User: A phenylalanine on a loop of my target, a DUF4440 domain-containing protein, meets aromatic side chains from both chains of an antibody Fv.

Target: MTTAAQNQEIAAIEAVIADAQTLQLDVDGYTGLLDEDVSVINFFGRRVRGRDNLRTIMREAMASPLADVRTTHEVVDVRLVRPDVALVAVVKHVFDEREGADPLHADRGMMTFVLLKEQGRWLISSAQTTPIKAS

Starting Fv: VH: QVQLVQSGAEVKKPGASVKVSCKASGYTFDDSIINWVRQATGQGLEWMGWIYPEGDFTGYAQKFQGRVTMTRNTSISTAYMELSSLRSEDTAVYYCARMDDLGLGHYFDYWGQGTTVTVSS VL: QSVLTQPPSVSAAPGQKVTISCSGSSSILEVLPVSWYQQLPGTAPKLLIYDDDKRPSGIPDRFSGSKSGTSATLGITGLQTGDEADYYCGTLIWLDFFETVFGGGTKLTVL

Structure prediction before any mutation:
């Protein structure tokens, strides 16, 4: 793979991660970034398997006050470990913007994303968050 | 055996604060989330929030945002719930409960005995 | 504003069977696990059923849970007067944060 082709793949991968942040309140948009058999593990070890299952959970959360909890993604590293497999390290910042919360406080987690290229598209196949302890 | 022992009953005036304690024994305190649930007389269970002792993470029900603070002292395996600006409708029994991962979900497997808080003028 | 709806009361005679329903909005209970709690008069709640249909140690098998579509059901067979209590279903709504949701409760009277 040429350097220009590698840079193009990295840009596409970074766009998927940026879209995951932008679309976090758009359930269908967000789940469109995931492969059908995705695995997602949150800060507290809760695992959801399957895009359809995650869609259902997200719809319920967006109909609740949890819709005012917002996250950002700070990409730390992108590794093309195969032409069609990428590992992405991300620091997630979680802001509780619900009424009465401190909107300037952010909890943090270190994420690993696994992306697979399928039919010309990079899709999230796994996402796992490890909490970063406040000191 | 797991046990959660709460502080004694409280009588408060409107506008005051109350702090209820919940002392855990029989398990590693830092490994389990503590939830707080209240119940007014003749009413259902009302979830208030959680605290994860190891990371000092909290999440509060929106109804209590700004009035509730959940803390812990890990050296004595104790969780605390403080509710401020008390009103008569805050009169209830307050429970702490351990959330443990029994399979796919987080469930309240052990409960404290409850702490009655009465808010009257 | 409850995600989970329960009948306010049910009744049956000693020795009979009763079921208590817990209905979620739409299809949420297809993907979220359901728990059940028993609250005897004047006591703290006690976990009866977790993960839809599992019993913690010490809960007799005459208590059962099931889930189908938008509804979960607690079944109690061989009713005893000591089963007279309030019964709550619960679930967890979560992404990065989580919230616990209880049904409104069902009062079981054993006549």
């Amino acid at each position: 793979m040429t350097t220009a082709a590698q840079n193009q793949e990295i840009a596409a991968i970074e766009a998927v991660i940026a879209d995951a942040q932008t679309l976090q309140l758009d359930v269908d948009g967000y789940t469109g970034l995931l492969d059908e058999d995705v695995s997602v593990i949150n800060f507290f070890g809760r695992r959801v398997r399957g895009r359809d299952n995650l869609r259902t959970i997200m719809r319920e959360a967006m109909a609740s006050p949890l819709a005012d909890v917002r996250t950002t993604h700070e990409v730390v590293d992108v590794r093309l470990v195969r032409p069609d497999v990428a590992l992405v390290a991300v620091v997630k910042h979680v802001f509780d913007e619900r009424e009465g919360a401190d909107p300037l406080h952010a909890d943090r987690g270190m994420m690993t994303f696994v992306l697979l290229k399928e039919q010309g598209r990079w899709l999230i196949s796994s996402a796992q968050t490890t909490p970063i302890k406040a000191s | 055996q797991v046990q959660l022992v709460q502080s004694g009953a409280e009588v408060k005036k409107p506008g005051a604060s109350v702090k209820v304690s919940c002392k855990a024994s029989g398990y590693t305190f830092d490994d389990s989330i503590i939830n707080w649930v209240r119940q007014a007389t003749g009413q259902g269970l009302e979830w208030m929030g959680w605290i994860y002792p190891e990371g000092d993470f909290t999440g509060y029900a929106q109804k209590f945002q700004g009035r509730v603070t959940m803390t812990r002292n890990t050296s004595i395996s104790t969780a605390y719930m403080e509710l401020s600006s008390l009103r008569s409708e805050d009169t209830a029994v307050y429970y702490c409960a351990r959330m443990d991962d029994l399979g796919l979900g987080h469930y309240f497997d052990y409960w404290g005995q409850g702490t009655t808080v009465t808010v009257s003028s | 504003q409850s995600v989970l709806t329960q009948p306010p009361s049910v009744s049956a005679a000693p020795g009979q069977k009763v079921t208590i329903s817990c209905s979620g909005s739409s299809s949420i209970l297809e993907v979220l696990p359901v728990s059940w709690y028993q609250q005897l008069p004047g006591t703290a709640p006690k976990l009866l059923i977790y993960d839809d249909d599992k019993r913690p140690s010490g809960i007799p098998d005459r208590f059962s849970g099931s889930k189908s579509g938008t509804s979960a059901t607690l079944g109690i067979t061989g009713l005893q007067t000591g089963d007279e209590a309030d019964y709550y279903c619960g679930t967890l709504i979560w992404l990065d944060f989580f919230e616990t949701v209880f049904g409104g409760g069902t009062k079981l009277t054993v006549l």

How should I read the variants?

Model: Each step is compared with the template, the best design so far. All structures and changes in binding are computed predictions, not laboratory observations. Numbering is sequential along each chain, which makes your phenylalanine target Phe44.

User: What about light isoleucine 28 to lysine, proline 33 to glutamate and aspartate 96 to lysine?

Model: Light Ile28 touches target Thr56 and Glu60, light Pro33 grazes target Arg46, and light Asp96 forms a salt bridge with target Lys92. The variant ranks far lower, with no reliable binding pose. Lysine facing lysine may repel, but the three effects cannot be separated.

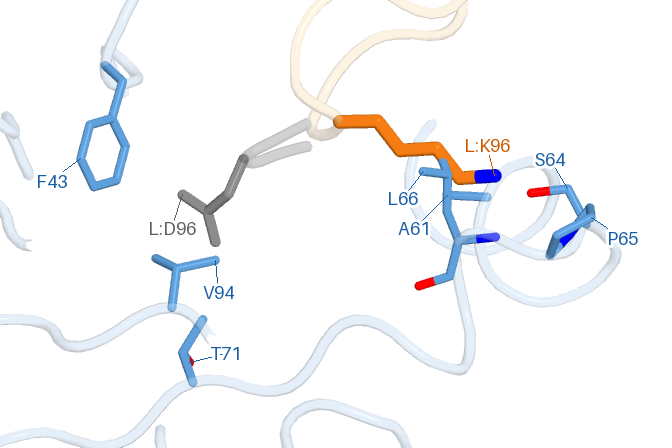
Light aspartate 96 to lysine, overlaid on the template's pose, with the old side chain gray, the new orange, and target residues including Phe43, Thr71 and Val94 blue. These views use one predicted model apiece and draw its polar contacts as dashes; the discussion ignores those that don't recur across predictions.

User: And light leucine 95 to tyrosine with aspartate 96 to asparagine?

Model: Next to that salt bridge, light Leu95 rests against target Met58 and Ala61, its backbone hydrogen-bonding to target Asn42. This pair also ranks far lower, and its placement is uncertain. Crowding by tyrosine or the lost charge could be responsible.

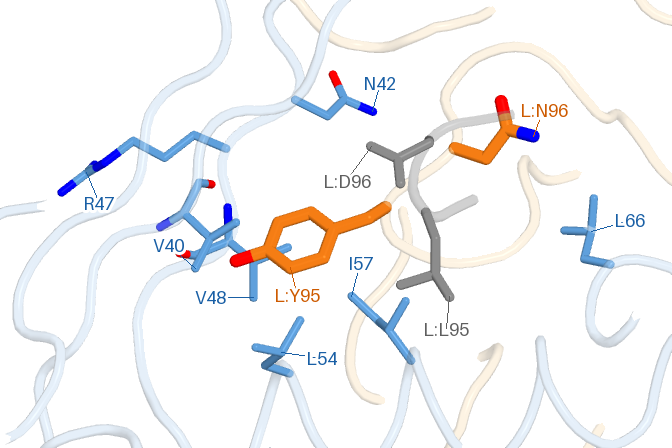
Light leucine 95 to tyrosine and aspartate 96 to asparagine, overlaid on the template's pose, with target Asn42, Val48 and Ile57.

User: Light valine 31 to glycine and phenylalanine 97 to glycine?

Model: The valine contacts target Asn53, Thr56 and Ile57 on a helix; the phenylalanine covers target strand residues Val69, Val94 and Asp96. The design ranks far lower and has no dependable pose. Glycines probably cost packing at both patches and loosen the loops.

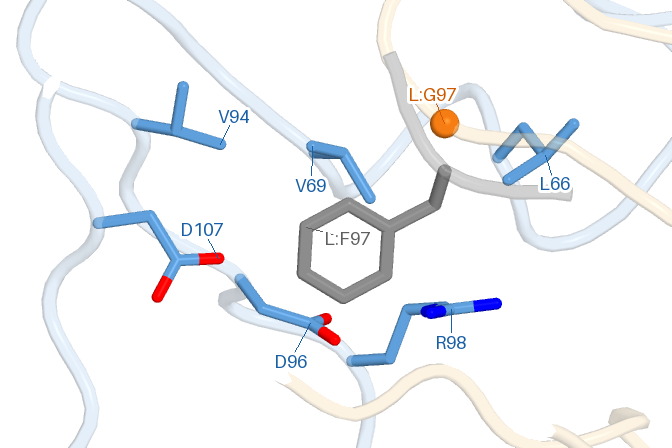
Light phenylalanine 97 to glycine, with target Val69, Val94 and Asp96.

User: What does light phenylalanine 97 to leucine do alone?

Model: Replacing the ring on that strand patch leaves the rank about the same, so the template stays. Leucine reaches the same target residues, suggesting that a nonaromatic hydrophobic side chain can serve here.

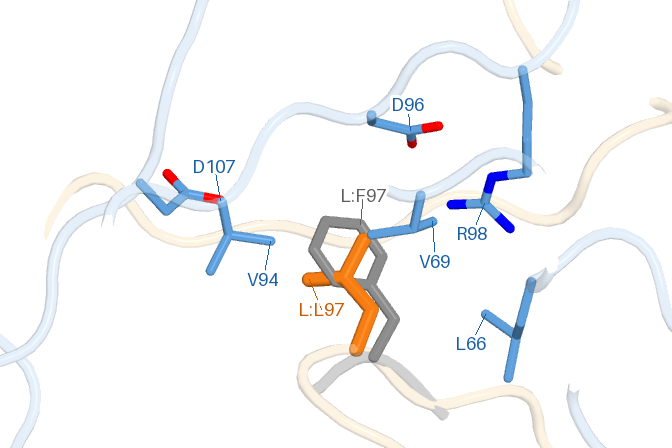
Light phenylalanine 97 to leucine, with target Val69, Val94 and Asp96.

User: Heavy tyrosine 52 to leucine with phenylalanine 57 to tyrosine?

Model: Both original rings touch target Phe44, and heavy Phe57 also meets target Pro131. The result ranks about level and is not kept. Heavy Leu52 has no stable contact, but heavy Tyr57 reaches target Asp107 and hydrogen-bonds to the target Ile132 backbone, while heavy Ile33 meets target Phe44. Gains may offset losses.

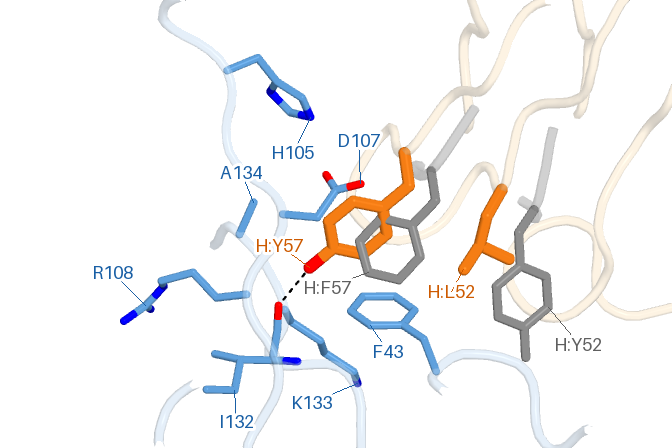
Heavy phenylalanine 57 to tyrosine and tyrosine 52 to leucine, with target Phe43, Asp107 and Ile132.

User: Light aspartate 96 to serine and phenylalanine 97 to serine?

Model: These neighbours supply the bridge to target Lys92 and the packing around target Val94. With serines the design ranks far lower and cannot be placed reliably. Serine is probably too short for either job.

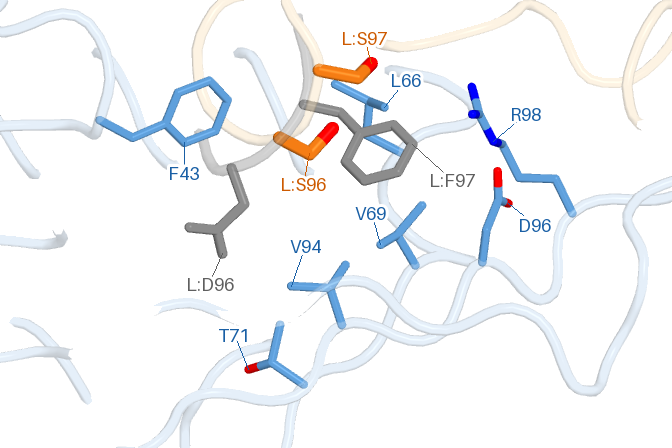
Light phenylalanine 97 to serine and aspartate 96 to serine, with target Phe43, Val69 and Val94.

User: How about light valine 31 to leucine, aspartate 96 to tryptophan and glutamate 99 to phenylalanine?

Model: The valine lies on the target helix, and the acids pair with target Lys92 and Arg98, respectively. The rank hardly moves, and the template stands. Light Leu31 keeps the helix contacts, light Trp96 meets target Val69 and Thr71, and light Phe99 covers target Ser64, Pro65 and Leu66. New packing may compensate for the lost salt bridges.

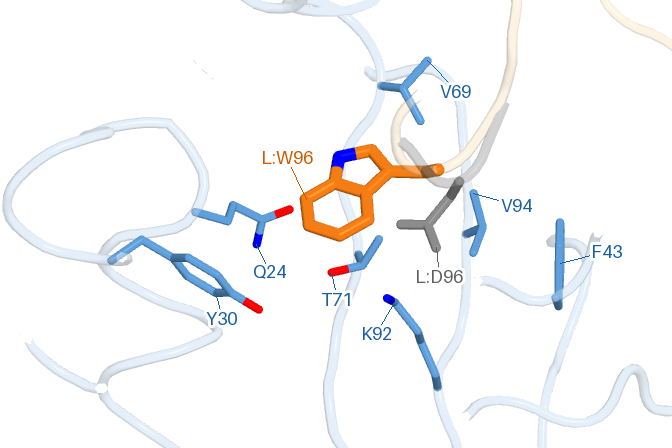
Light aspartate 96 to tryptophan, with target Val69, Thr71 and Lys92.

User: Light valine 31 to isoleucine with tryptophan 94 to arginine?

Model: Besides the valine on the helix, this replaces a ring spanning target Asn42, Arg46, Arg47, Val48 and Ile57. It ranks far lower, without a trustworthy pose. Positive charge beside target arginines is a plausible cause, though it is not isolated.

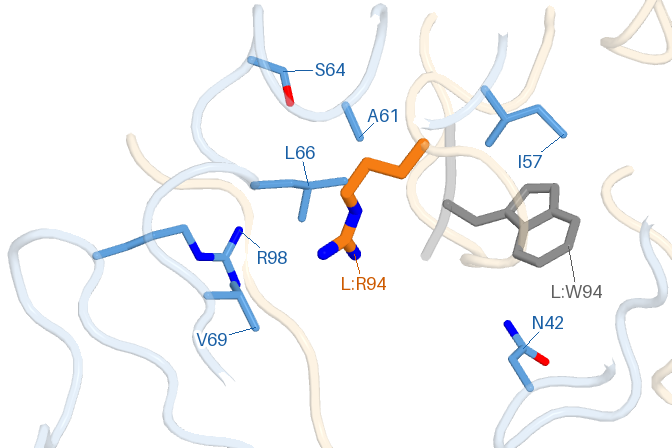
Light tryptophan 94 to arginine, overlaid on the template's pose, with target Asn42, Ile57 and Ala61.

User: Light proline 33 to alanine and phenylalanine 98 to tryptophan?

Model: The proline only brushes target Arg46, while the phenylalanine leans on target Phe44. This ranks alongside the template without replacing it. Light Ala33 makes no lasting contact, and light Trp98 still meets target Phe44, so either ring seems to fit.

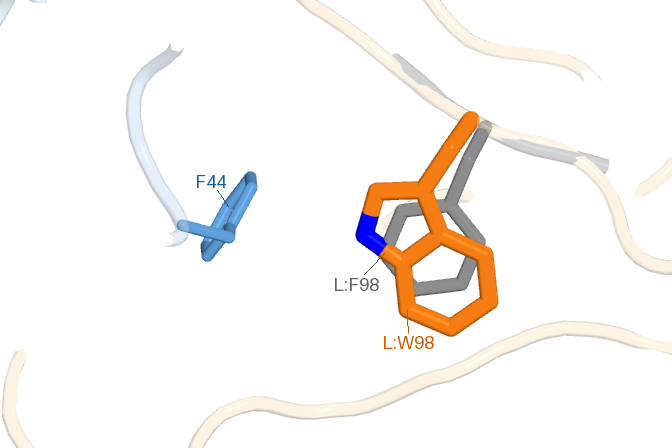
Light phenylalanine 98 to tryptophan, with target Phe44.

User: Heavy tyrosine 52 to phenylalanine, plus light isoleucine 93 to phenylalanine and aspartate 96 to tyrosine?

Model: Heavy Tyr52 touches target Phe44, light Ile93 sits on target Glu60 and Ala61, and light Asp96 pairs with target Lys92. The combination ranks far lower. No reliable pose emerges, so contacts cannot explain the drop.

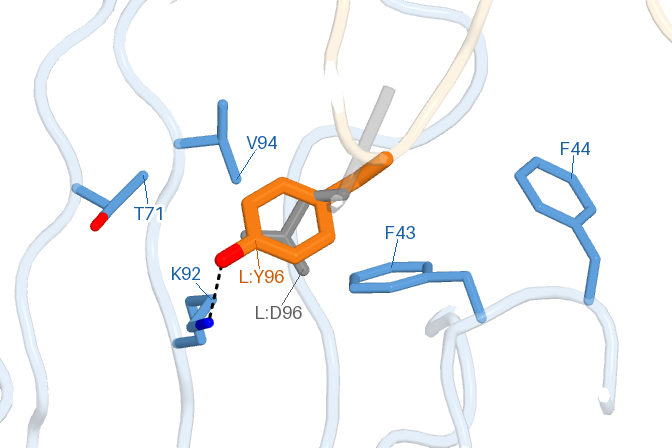
Light aspartate 96 to tyrosine, with target Phe43, Lys92 and Val94.

User: What about heavy glycine 55 to tyrosine and light glutamate 99 to tyrosine?

Model: The glycine has no stable contact; the glutamate touches target Leu66 and pairs with target Arg98. This variant ranks higher and becomes the template. Heavy Tyr55 lies against target Pro131 and Lys133, while light Tyr99 gives up the bridge and covers target Pro65 and Leu66. Rings often pack well on proline, which could help at either site.

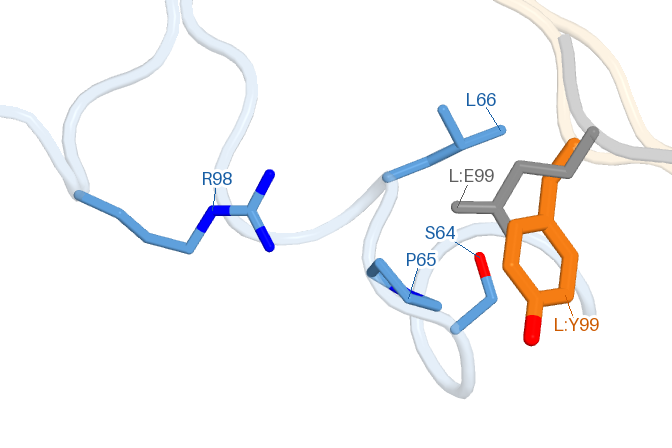
Light glutamate 99 to tyrosine, with target Pro65, Leu66 and Arg98.

User: Heavy tyrosine 52 to tryptophan and histidine 106 to glutamate, with light isoleucine 28 to leucine?

Model: In this template heavy Tyr52 touches target Phe44, heavy His106 grazes target Arg46, and light Ile28 meets target Ile57 and Glu60. The design ranks higher, and all three substitutions carry forward. Heavy Trp52 spans target Phe43, Phe44 and Pro131, heavy Glu106 forms a salt bridge with target Arg46, and light Leu28 retains target Glu60. The broader ring and the charge pair may both contribute.

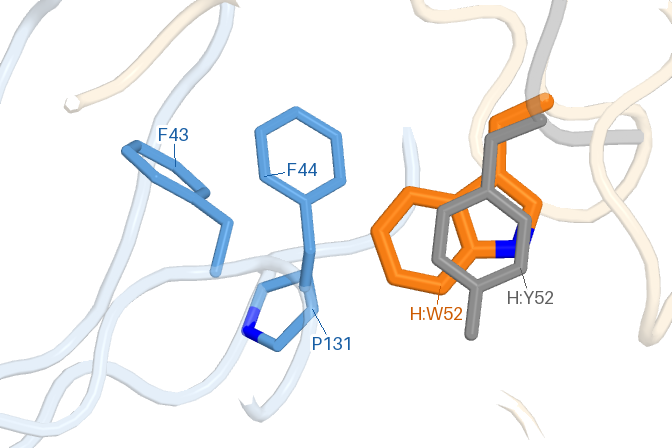
Heavy tyrosine 52 to tryptophan, with target Phe43, Phe44 and Pro131.

User: And light phenylalanine 97 to tryptophan?

Model: The phenylalanine currently covers target Val69 and Val94. Tryptophan ranks higher and joins the template. It keeps those contacts, adds target Phe95 and Asp96, and hydrogen-bonds to target Asp107. The gain belongs to this single substitution, probably because it offers a wider surface and a ring NH, which phenylalanine and leucine lack.

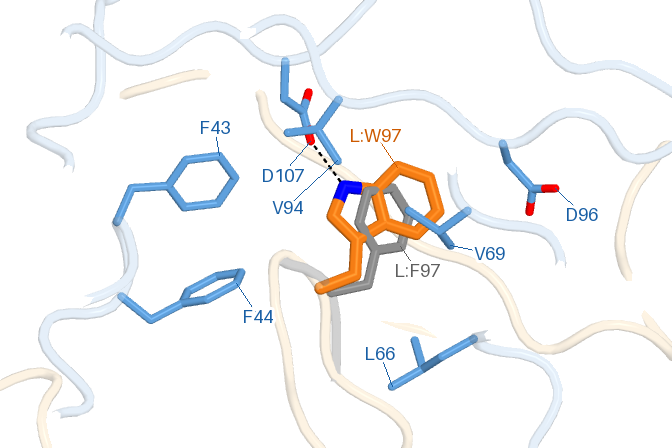
Light phenylalanine 97 to tryptophan, with target Val69, Val94 and Asp107.

User: Light aspartate 96 to lysine with phenylalanine 98 to histidine?

Model: The aspartate touches target Thr71 and Val94 and pairs with target Lys92; the phenylalanine meets target Phe44. The pair ranks lower and is dropped. Light Lys96 hydrogen-bonds to target Gln24 and the target Val69 backbone, and light His98 stays on target Phe44. The lost salt bridge or the more polar ring may outweigh those new bonds.

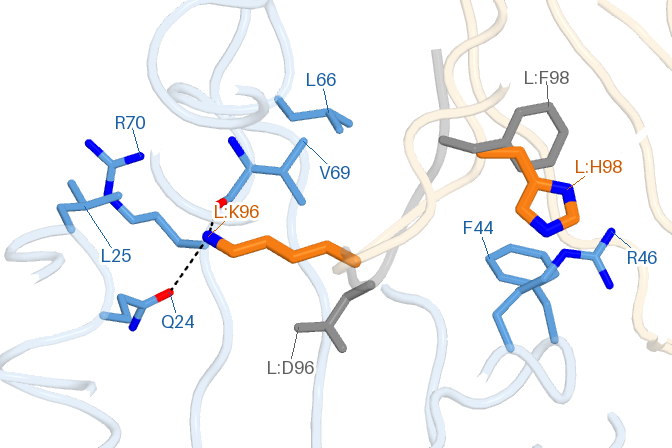
Light aspartate 96 to lysine and phenylalanine 98 to histidine, with target Gln24, Phe44 and Val69.

User: Light tryptophan 94 to phenylalanine and tyrosine 99 to glutamate?

Model: The tryptophan contacts target Asn42, Arg46 and Val48, and the tyrosine target Pro65 and Leu66. This ranks far higher, making it the template. Light Phe94 trades target Asn42 for Ile57, while the restored light Glu99 keeps the tyrosine's contacts without regaining its salt bridge. Light Asp96 and Trp97 now touch target Phe43, so the loop may settle better, though neither substitution can take sole credit.

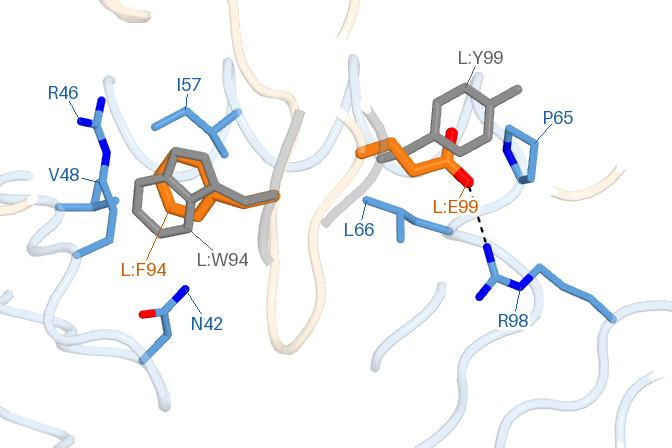
Light tryptophan 94 to phenylalanine and tyrosine 99 to glutamate, with target Arg46, Val48, Ile57, Pro65 and Leu66.

User: Heavy glutamate 54 to aspartate and glutamate 106 to tyrosine, with light leucine 28 to histidine?

Model: The glutamates pair with target Lys133 and Arg46, respectively, and the leucine touches target Glu60. The variant ranks lower, so the template holds. Heavy Asp54 keeps its bridge, but heavy Tyr106 merely rests against target Arg46. Light His28 gains a hydrogen bond to target Glu60 as light Ser25 loses one. The missing charge pair is a likely contributor.

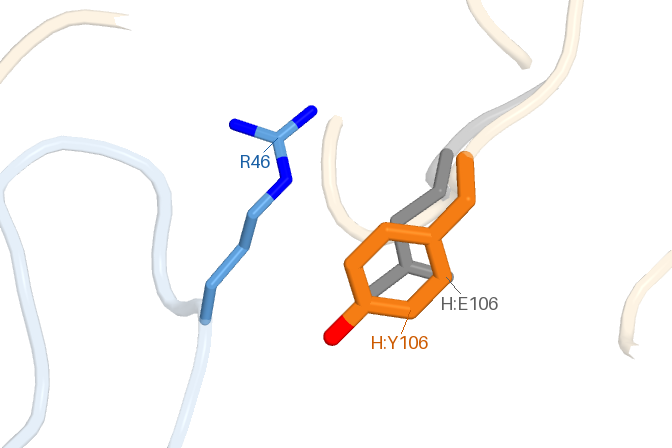
Heavy glutamate 106 to tyrosine, with target Arg46.

User: Which design is best overall, and what does this target want?

Model: The current template ranks far higher than the start, with a confidently predicted interface. It differs by heavy Trp52, Tyr55 and Glu106 and light Leu28, Phe94 and Trp97.

Its sequence: VH: QVQLVQSGAEVKKPGASVKVSCKASGYTFDDSIINWVRQATGQGLEWMGWIWPEYDFTGYAQKFQGRVTMTRNTSISTAYMELSSLRSEDTAVYYCARMDDLGLGEYFDYWGQGTTVTVSS VL: QSVLTQPPSVSAAPGQKVTISCSGSSSLLEVLPVSWYQQLPGTAPKLLIYDDDKRPSGIPDRFSGSKSGTSATLGITGLQTGDEADYYCGTLIFLDWFETVFGGGTKLTVL

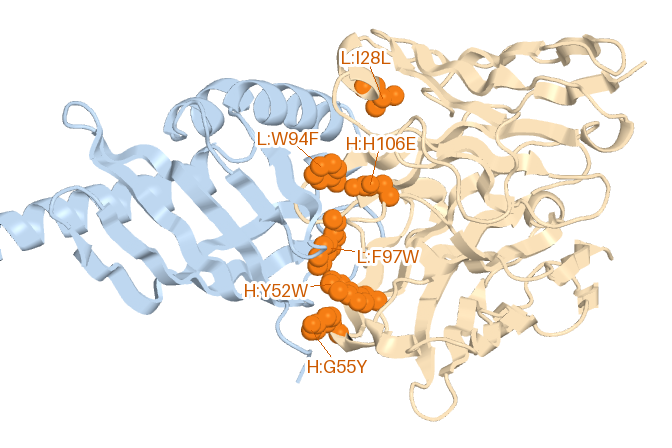
The whole final complex, with the target pale blue, the binder pale orange, and side chains that differ from the start as orange spheres.

The predictions favor aromatic rings around target Phe43, Phe44 and Pro131, supplied by heavy positions 50, 52, 55 and 57 and light 98. The third light-chain binding loop carries much of the rest: phenylalanine at 94, aliphatic side chains at 93 and 95 against the target helix, and tryptophan at 97 over target Val69 and Val94, the only gain traced to one substitution.

They also favor acids facing the target's bases: heavy 54 at target Lys133, heavy 106 at target Arg46, and light 96 at target Lys92, although tryptophan is tolerated at light 96 in one combination. Judging from combined substitutions, they disfavor positive charge at light 94 or 96, rings at light 93 or 95, and very small residues at light 97.